# Substitutions in a minibinder against a bacterial GCN5 N-acetyltransferase

The binder covered a broad surface of a bacterial GCN5 N-acetyltransferase, where strands bearing aromatic side chains were flanked by hydrophobic loops and partly charged helices.

Target sequence: MILETNRLLLRPWSETDTADLFSQASHHEVGPAAGWPVHQSVEESREIIKTVLSQPETYALVLKETGQVIGSIGLMLGKQGGLDLPDSEAELGYWLGQGFWGQGLVPEACQAILNYGFNQLDLEKIWCRSFAGNTKSLRVQEKLGFVYQYLLEDVHFPLIDEIRSERVSLLTREEWQSRKEKL

Starting binder, with 64 residues and three helices: EKLSERLRRIARRHARAFFEFYDEIEEAEENGDEISDEEEEALFFPFWFFRWIMSAIKRIERER

Predicted structure:
Amino acid sequence: MILETNRLLLRPWSETDTADLFSQASHHEVGPAAGWPVHQSVEESREIIKTVLSQPETYALVLKETGQVIGSIGLMLGKQGGLDLPDSEAELGYWLGQGFWGQGLVPEACQAILNYGFNQLDLEKIWCRSFAGNTKSLRVQEKLGFVYQYLLEDVHFPLIDEIRSERVSLLTREEWQSRKEKL
Amino acid sequence: EKLSERLRRIARRHARAFFEFYDEIEEAEENGDEISDEEEEALFFPFWFFRWIMSAIKRIERER
Repeated sequence: MILETNRLLLRPWSETDTADLFSQASHHEVGPAAGWPVHQSVEESREIIKTVLSQPETYALVLKETGQVIGSIGLMLGKQGGLDLPDSEAELGYWLGQGFWGQGLVPEACQAILNYGFNQLDLEKIWCRSFAGNTKSLRVQEKLGFVYQYLLEDVHFPLIDEIRSERVSLLTREEWQSRKEKL
Repeated sequence: EKLSERLRRIARRHARAFFEFYDEIEEAEENGDEISDEEEEALFFPFWFFRWIMSAIKRIERER
């Protein structure tokens, strides 16, 4: 499926996107990745495209102005993700290259994929998660219409030896339709 | 090396990068600083990658 916004195309990933993915995933100008590039080679990025970004309803974010791939967005359907959802439900997720943050591109892409999920995929519910310590900064979720539902306490992440609590938020098809009338 | 082990190494790097960033922002909030829209957009961001990688690993291991 190909979705379009004012500034973006949302399309399936291709291995020809490897150079753009590596560019976004190998460099950090500020913050957490100092001294620790996330993808250490073009081959790692290619493997991620082939095996991870090829999953259902997973899209490259393409900047229309330049043709450059700058991020990804997707809906993890039903039992594909860690929330063990029924087939009528999905979890929303996205990432964006650091150089493109703060331009409203994430909300723009989310509007398109949420509309697609509710209207084309006939999803009843779309979920998202955030970590509990960030209560002051849920405005992005709120602007999209997500409503906090419950806390997953003490989720264990053995790969990095971390335990974190996660807030789980929900957007229903009904709420999405109501918000569309306000836009 | 097995594909799933390569993917786990990449997933670990995504998760560590995210939590290092997240912990810096959480500390700033505790000190009274406001989180920027840029920082808020980023807080879901690297961890989505981790979740997608782990979903792929689960599929690959189930198929063996």

All structures were modeled, and every effect on binding is an estimate that no experiment has tested. Each variant was built on the baseline, meaning the best design so far, and compared with it.

## E20R

Binder Glu20, in helix 1, rested against target Pro32. Between the baseline and the E20R variant, neither was predicted to be the better binder. The arginine lay against target Trp36 instead, suggesting that this position tolerated either charge. Glu20 stayed.

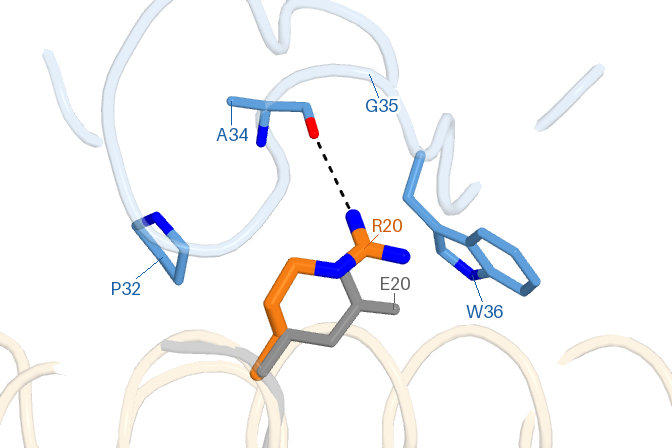
E20R (old side chain gray, new orange) with target Pro32, Ala34, Gly35 and Trp36 (blue). These views use one predicted model apiece and draw its polar contacts as dashes; the discussion ignores those that don't recur across predictions.

## R16P, E26Q and I35A

In helix 1, binder Arg16 touched target Ile160 and Glu26 grazed target Gly133, while the binder's loop residue Ile35 had no consistent partner. The variant's predicted grip loosened greatly, and it was dropped. Gln26 settled against target Gly133 and Ala35 brushed target Lys136, but Pro16 made no lasting contact and the binder shifted. Proline may have disrupted the helix, though its effect was not isolated.

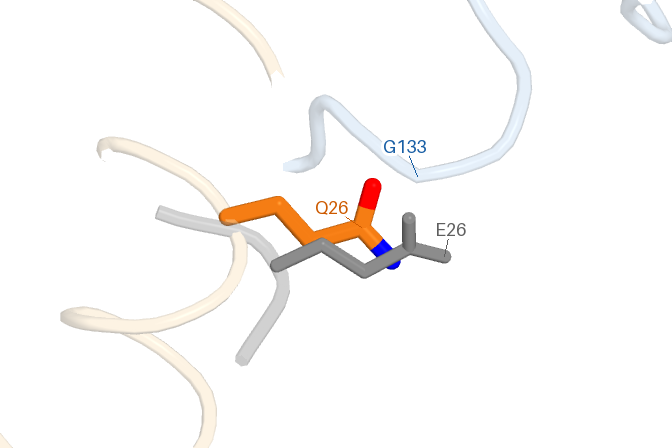
E26Q beside target Gly133.

## E38A, W48F and F50Y

Binder Glu38, in helix 2, touched target Trp101 and Gly102. In helix 3, Trp48 lay among target Leu53, Thr58, Ser72, Tyr94 and Trp95 and hydrogen-bonded to the Gly93 backbone, while binder Phe50 met target Phe157 and Leu159. These substitutions were predicted to strengthen binding, and all three entered the baseline.

Ala38 kept target Trp101, Tyr50 kept target Phe157, and Phe48 sat against target Met76, Glu91, Leu92 and Gly93. The smaller ring may have fitted these strands more easily, but no single substitution could be credited.

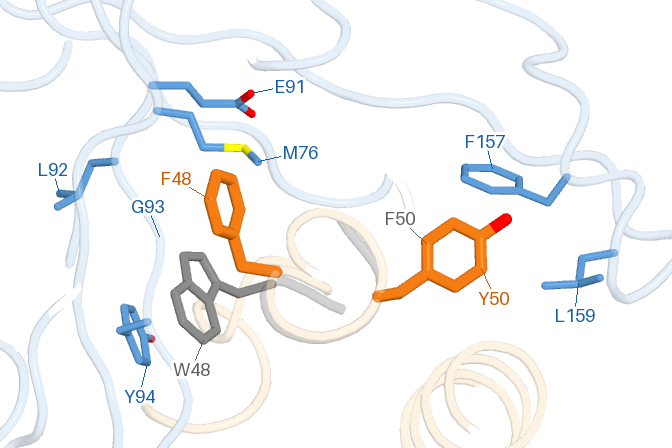
W48F and F50Y with target residues including Met76, Glu91, Gly93 and Phe157.

## E20R revisited

Binder Glu20 now only skimmed target Ala34. With E20R made, the binder was expected to bind about equally well, so the baseline stood. Arg20 hydrogen-bonded to the backbone of target Gly35, a gain perhaps offset by the cost of ordering a flexible side chain.

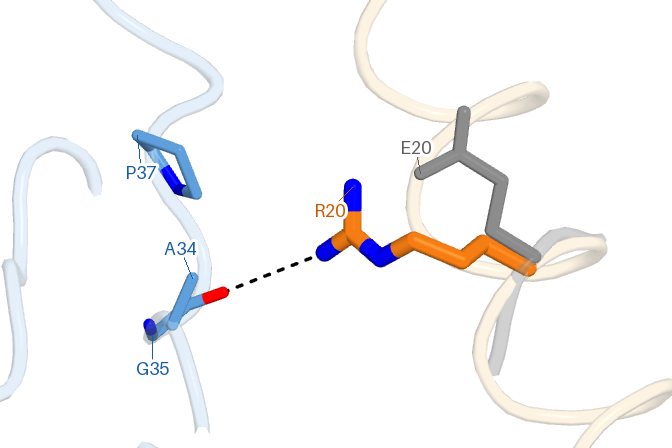
E20R near target Ala34, Gly35 and Pro37.

## R8E, A17I and F18W

Along helix 1, binder Arg8, Ala17 and Phe18 touched target Leu159, Trp36 and Phe131, respectively. This form was predicted to perform far worse than the baseline and was discarded. Glu8 retained its partner and Ile17 added target Val38, but Trp18 traded target Phe131 for Trp101. Binder His14 also lost its hydrogen bond to target His39, so the added bulk may have unsettled the helix.

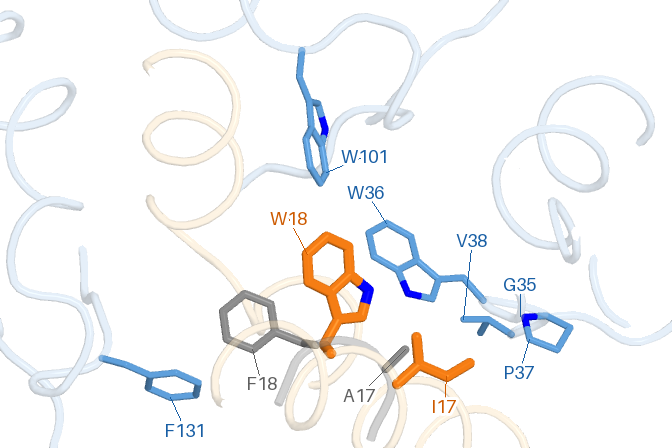
A17I and F18W with target residues including Trp36, Val38, Trp101 and Phe131.

## R13K, F44A and M54F

Binder Arg13, in helix 1, hydrogen-bonded to the target's Val38 backbone and formed a salt bridge with target Glu44. Binder Phe44, in helix 2, nestled among target Tyr94, Val140, Gln141 and Leu144, and Met54, in helix 3, touched target Leu159. Of the two designs, the baseline was by far the better predicted binder, and it stayed.

Lys13 lost both polar links, Ala44 no longer reached target Leu144, and Phe54 added target Pro158. Losing either the arginine's network or the ring at position 44 could have been costly.

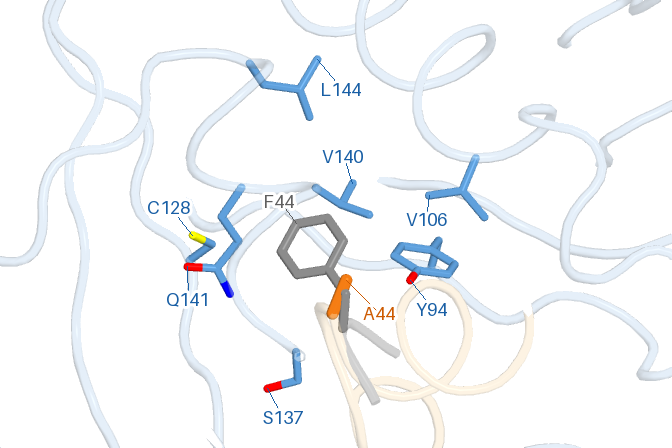
F44A with target residues including Tyr94, Val140, Gln141 and Leu144.

## Y22A, E24A and E40A

In helix 1, binder Tyr22 hydrogen-bonded to the target backbone at Phe131 and Ala132, as binder Glu24 did at Ala33. In helix 2, Glu40 formed a salt bridge with target Arg139. The modeled grip loosened, and the variant was set aside. The alanines still touched target Phe131, Pro32 and Lys136, respectively, but their methyl groups could not replace those polar links, which probably explained the decline.

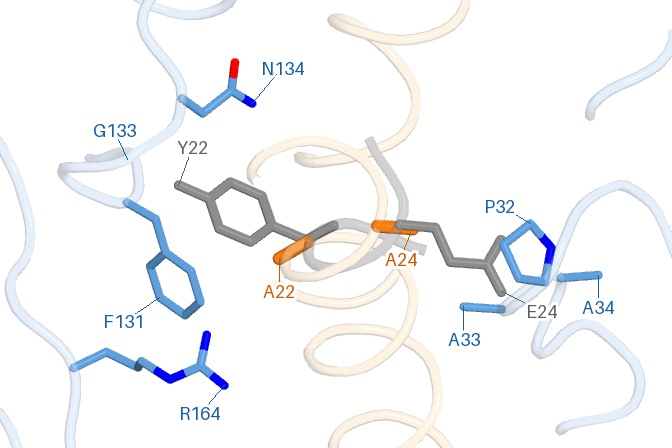
Y22A and E24A with target residues including Pro32, Ala33 and Phe131.

## F44E

Besides its ring contacts around target Val140, binder Phe44 made a hydrogen bond through its own backbone to target Tyr94. F44E was predicted to strengthen binding and was carried forward.

The glutamate lay against target Leu138 and Val140 and hydrogen-bonded to the backbone of Arg139, Val140 and Gln141. Those residues began a target helix, and a helix's first turn offers free amide groups and a partial positive charge. A carboxylate likely suited that spot better than a ring.

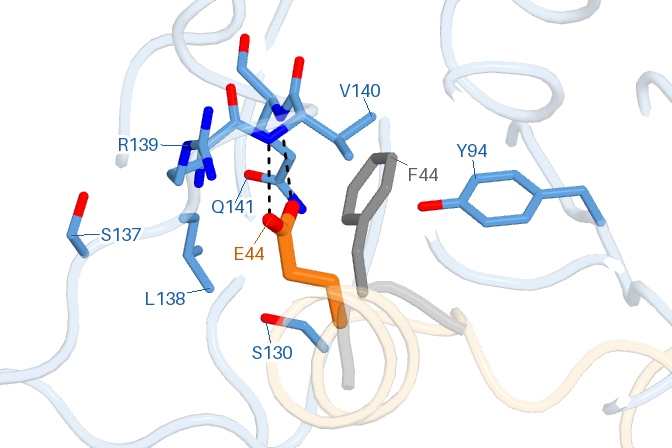
F44E with target residues including Leu138, Arg139, Val140 and Gln141.

## R16D, F45N and A56V

Binder Arg16 touched target Ile160, and Ala56, in helix 3, met target Val52 and Gln55. Phe45, in the binder loop before that helix, sat among target Tyr94, Leu96 and Trp101. With these substitutions, the binder was expected to bind worse, so none was kept. Val56 retained both neighbors, but Asp16 and Asn45 made only glancing contacts. The loss of aromatic packing at position 45 was a plausible cause.

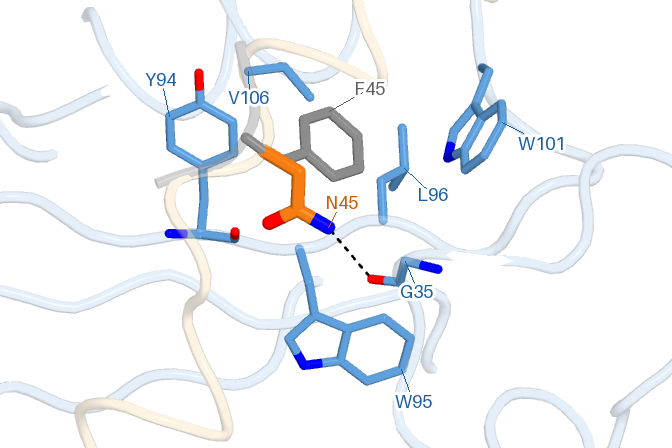
F45N with target residues including Tyr94, Leu96 and Trp101.

## R51K

Binder Arg51, in helix 3, formed salt bridges with target Glu91 and Glu166, close to the like charge of target Arg129. The R51K form was predicted to perform on a par with the baseline and was not adopted. Lysine reproduced these contacts, suggesting that either positive side chain served.

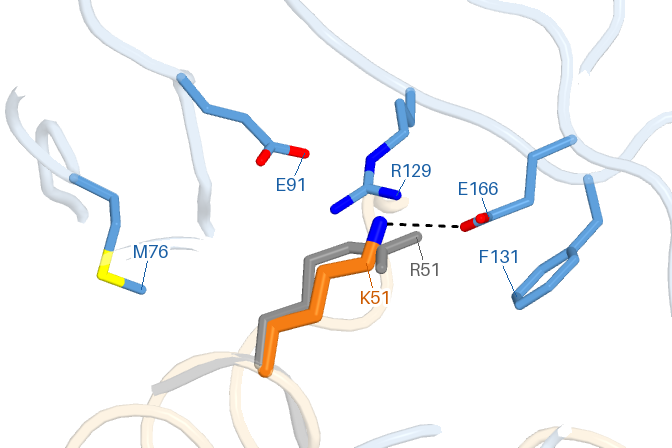
R51K with target residues including Glu91, Arg129 and Glu166.

## R6K, R13Y and A17F

In helix 1, binder Arg6 formed a salt bridge with target Glu47, and Arg13 linked target Val38, Gln40 and Glu44. Binder Ala17 just reached target Val38. Of the two designs, the baseline was computed to be much the better binder and was retained.

Lys6 lost the salt bridge, Tyr13 merely leaned on target Gln40, and Phe17 met target His28, Pro32 and Val38. The added packing apparently failed to replace the arginines' polar links, or itself crowded the interface.

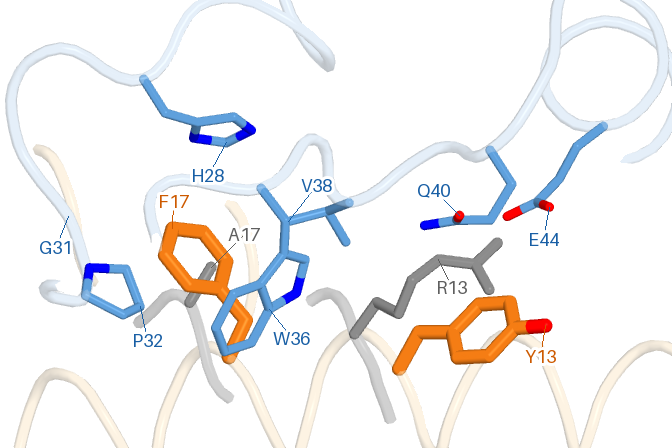
R13Y and A17F with target residues including His28, Val38, Gln40 and Glu44.

## R16H

Binder Arg16 lay alongside target Ile160. With R16H, the predicted grip neither tightened nor loosened, and arginine stayed. His16 touched target Trp36 instead, apparently an even trade. Arginine was thus replaceable here, although that did not show whether proline or aspartate had been harmless.

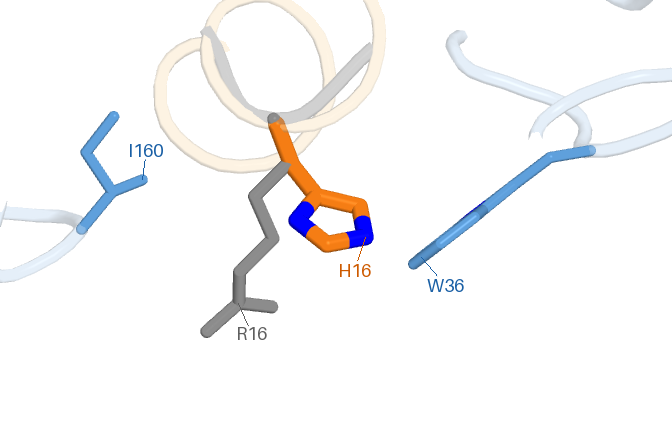
R16H with target Trp36 and Ile160.

## P46V

The binder's loop residue Pro46 fitted against target Gly93, Tyr94 and Cys128. P46V was predicted to weaken binding and was rejected. Val46 contacted target Trp101 instead, and binder Tyr22 lost its hydrogen bond to target Phe131. Proline's rigidity had probably held the loop in a shape suited to the target's strands.

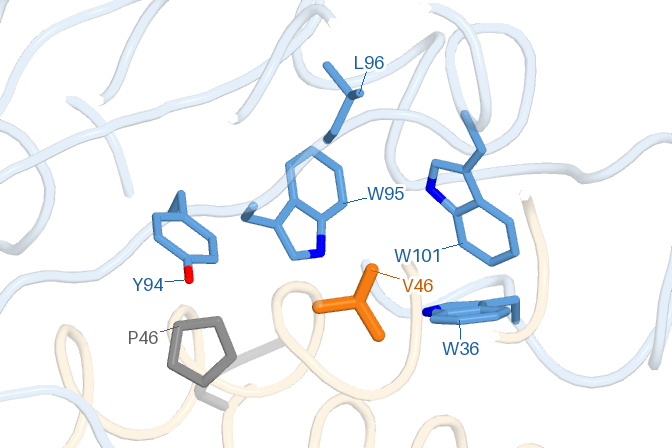
P46V, with the old binder overlaid on the new pose, near target Trp36, Tyr94, Trp95, Leu96 and Trp101.

## A38F, E44I and R59T

Binder Ala38 touched target Trp101, binder Glu44 capped the target helix, and Arg59, in helix 3, hydrogen-bonded to the target's Thr51 backbone. With all three replaced, the binder was expected to bind worse, leaving the baseline in place.

Phe38 added target Gly102, while Thr59 found no stable partner. Ile44 met target Tyr94, Ser137 and Val140 but could not cap the helix. That agreed with the F44E result, although the other substitutions may have contributed.

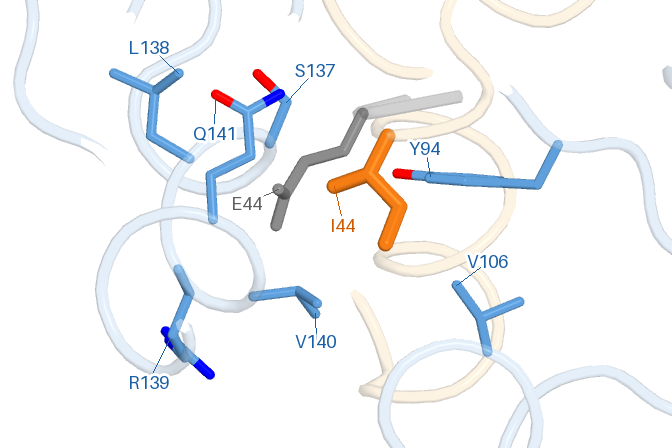
E44I with target residues including Tyr94, Ser137, Arg139 and Val140.

## A42G, W52Q and I53L

Binder Ala42, in helix 2, touched target Trp101. In helix 3, Trp52 spread across target Thr58, Gly74, Leu75, Met76 and Gly93, and binder Ile53 met target Ile48 and Val52. This form was predicted to perform worse than the baseline and was not kept.

Gln52 hydrogen-bonded to target Trp95 but lost the broad packing, Leu53 kept only target Val52, and Gly42 hardly reached target Trp101. Reduced hydrophobic contact was a likely cause, perhaps compounded by glycine destabilizing its helix.

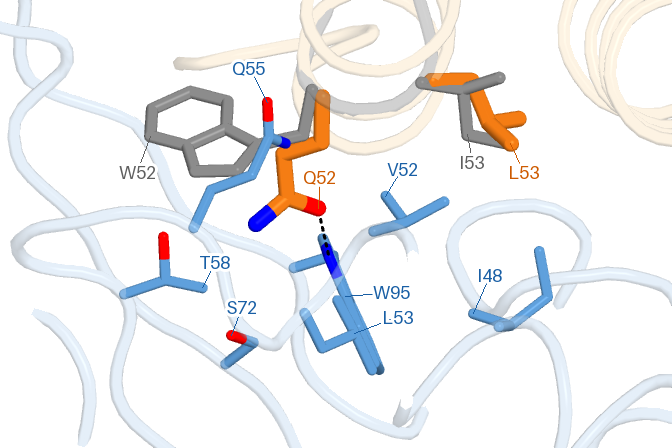
W52Q and I53L with target residues including Ile48, Val52, Thr58 and Trp95.

## What the predictions favored

The best design carried E38A, F44E, W48F and F50Y and was predicted to bind far better than the starting design, with a confidently modeled interface.

Final sequence: EKLSERLRRIARRHARAFFEFYDEIEEAEENGDEISDAEEEALEFPFFFYRWIMSAIKRIERER

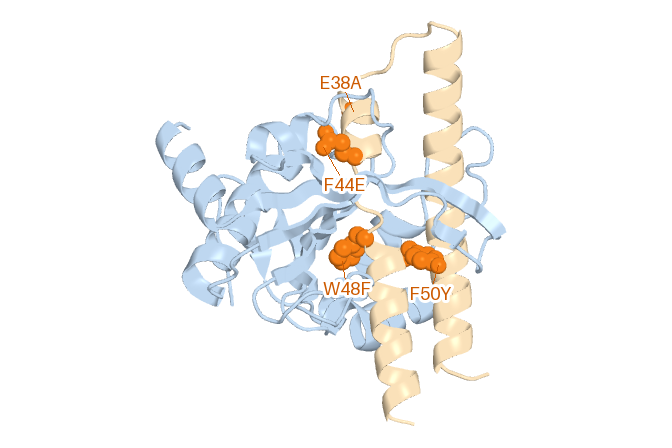
The final complex, with the target pale blue, the binder pale orange and the substituted side chains as orange spheres.

The predictions most clearly favored two binder residues, each tested by a lone substitution: glutamate at position 44, facing the target helix that began at Arg139, and proline at 46, against the strands. Position 51 accepted arginine or lysine opposite target Glu91 and Glu166, while histidine at 16 and arginine at 20 were tolerated.

Grouped substitutions gave less direct support for Ala38, Phe48 and Tyr50 together, and for keeping the binder's aromatic Phe18, Tyr22, Phe45 and Trp52. They also favored binder Arg13, with its links to the target's Val38 backbone and Glu44. The changes to avoid, on the same mixed evidence, were proline within helix 1, added bulk at positions 17 and 18, and small or polar replacements for those aromatic side chains.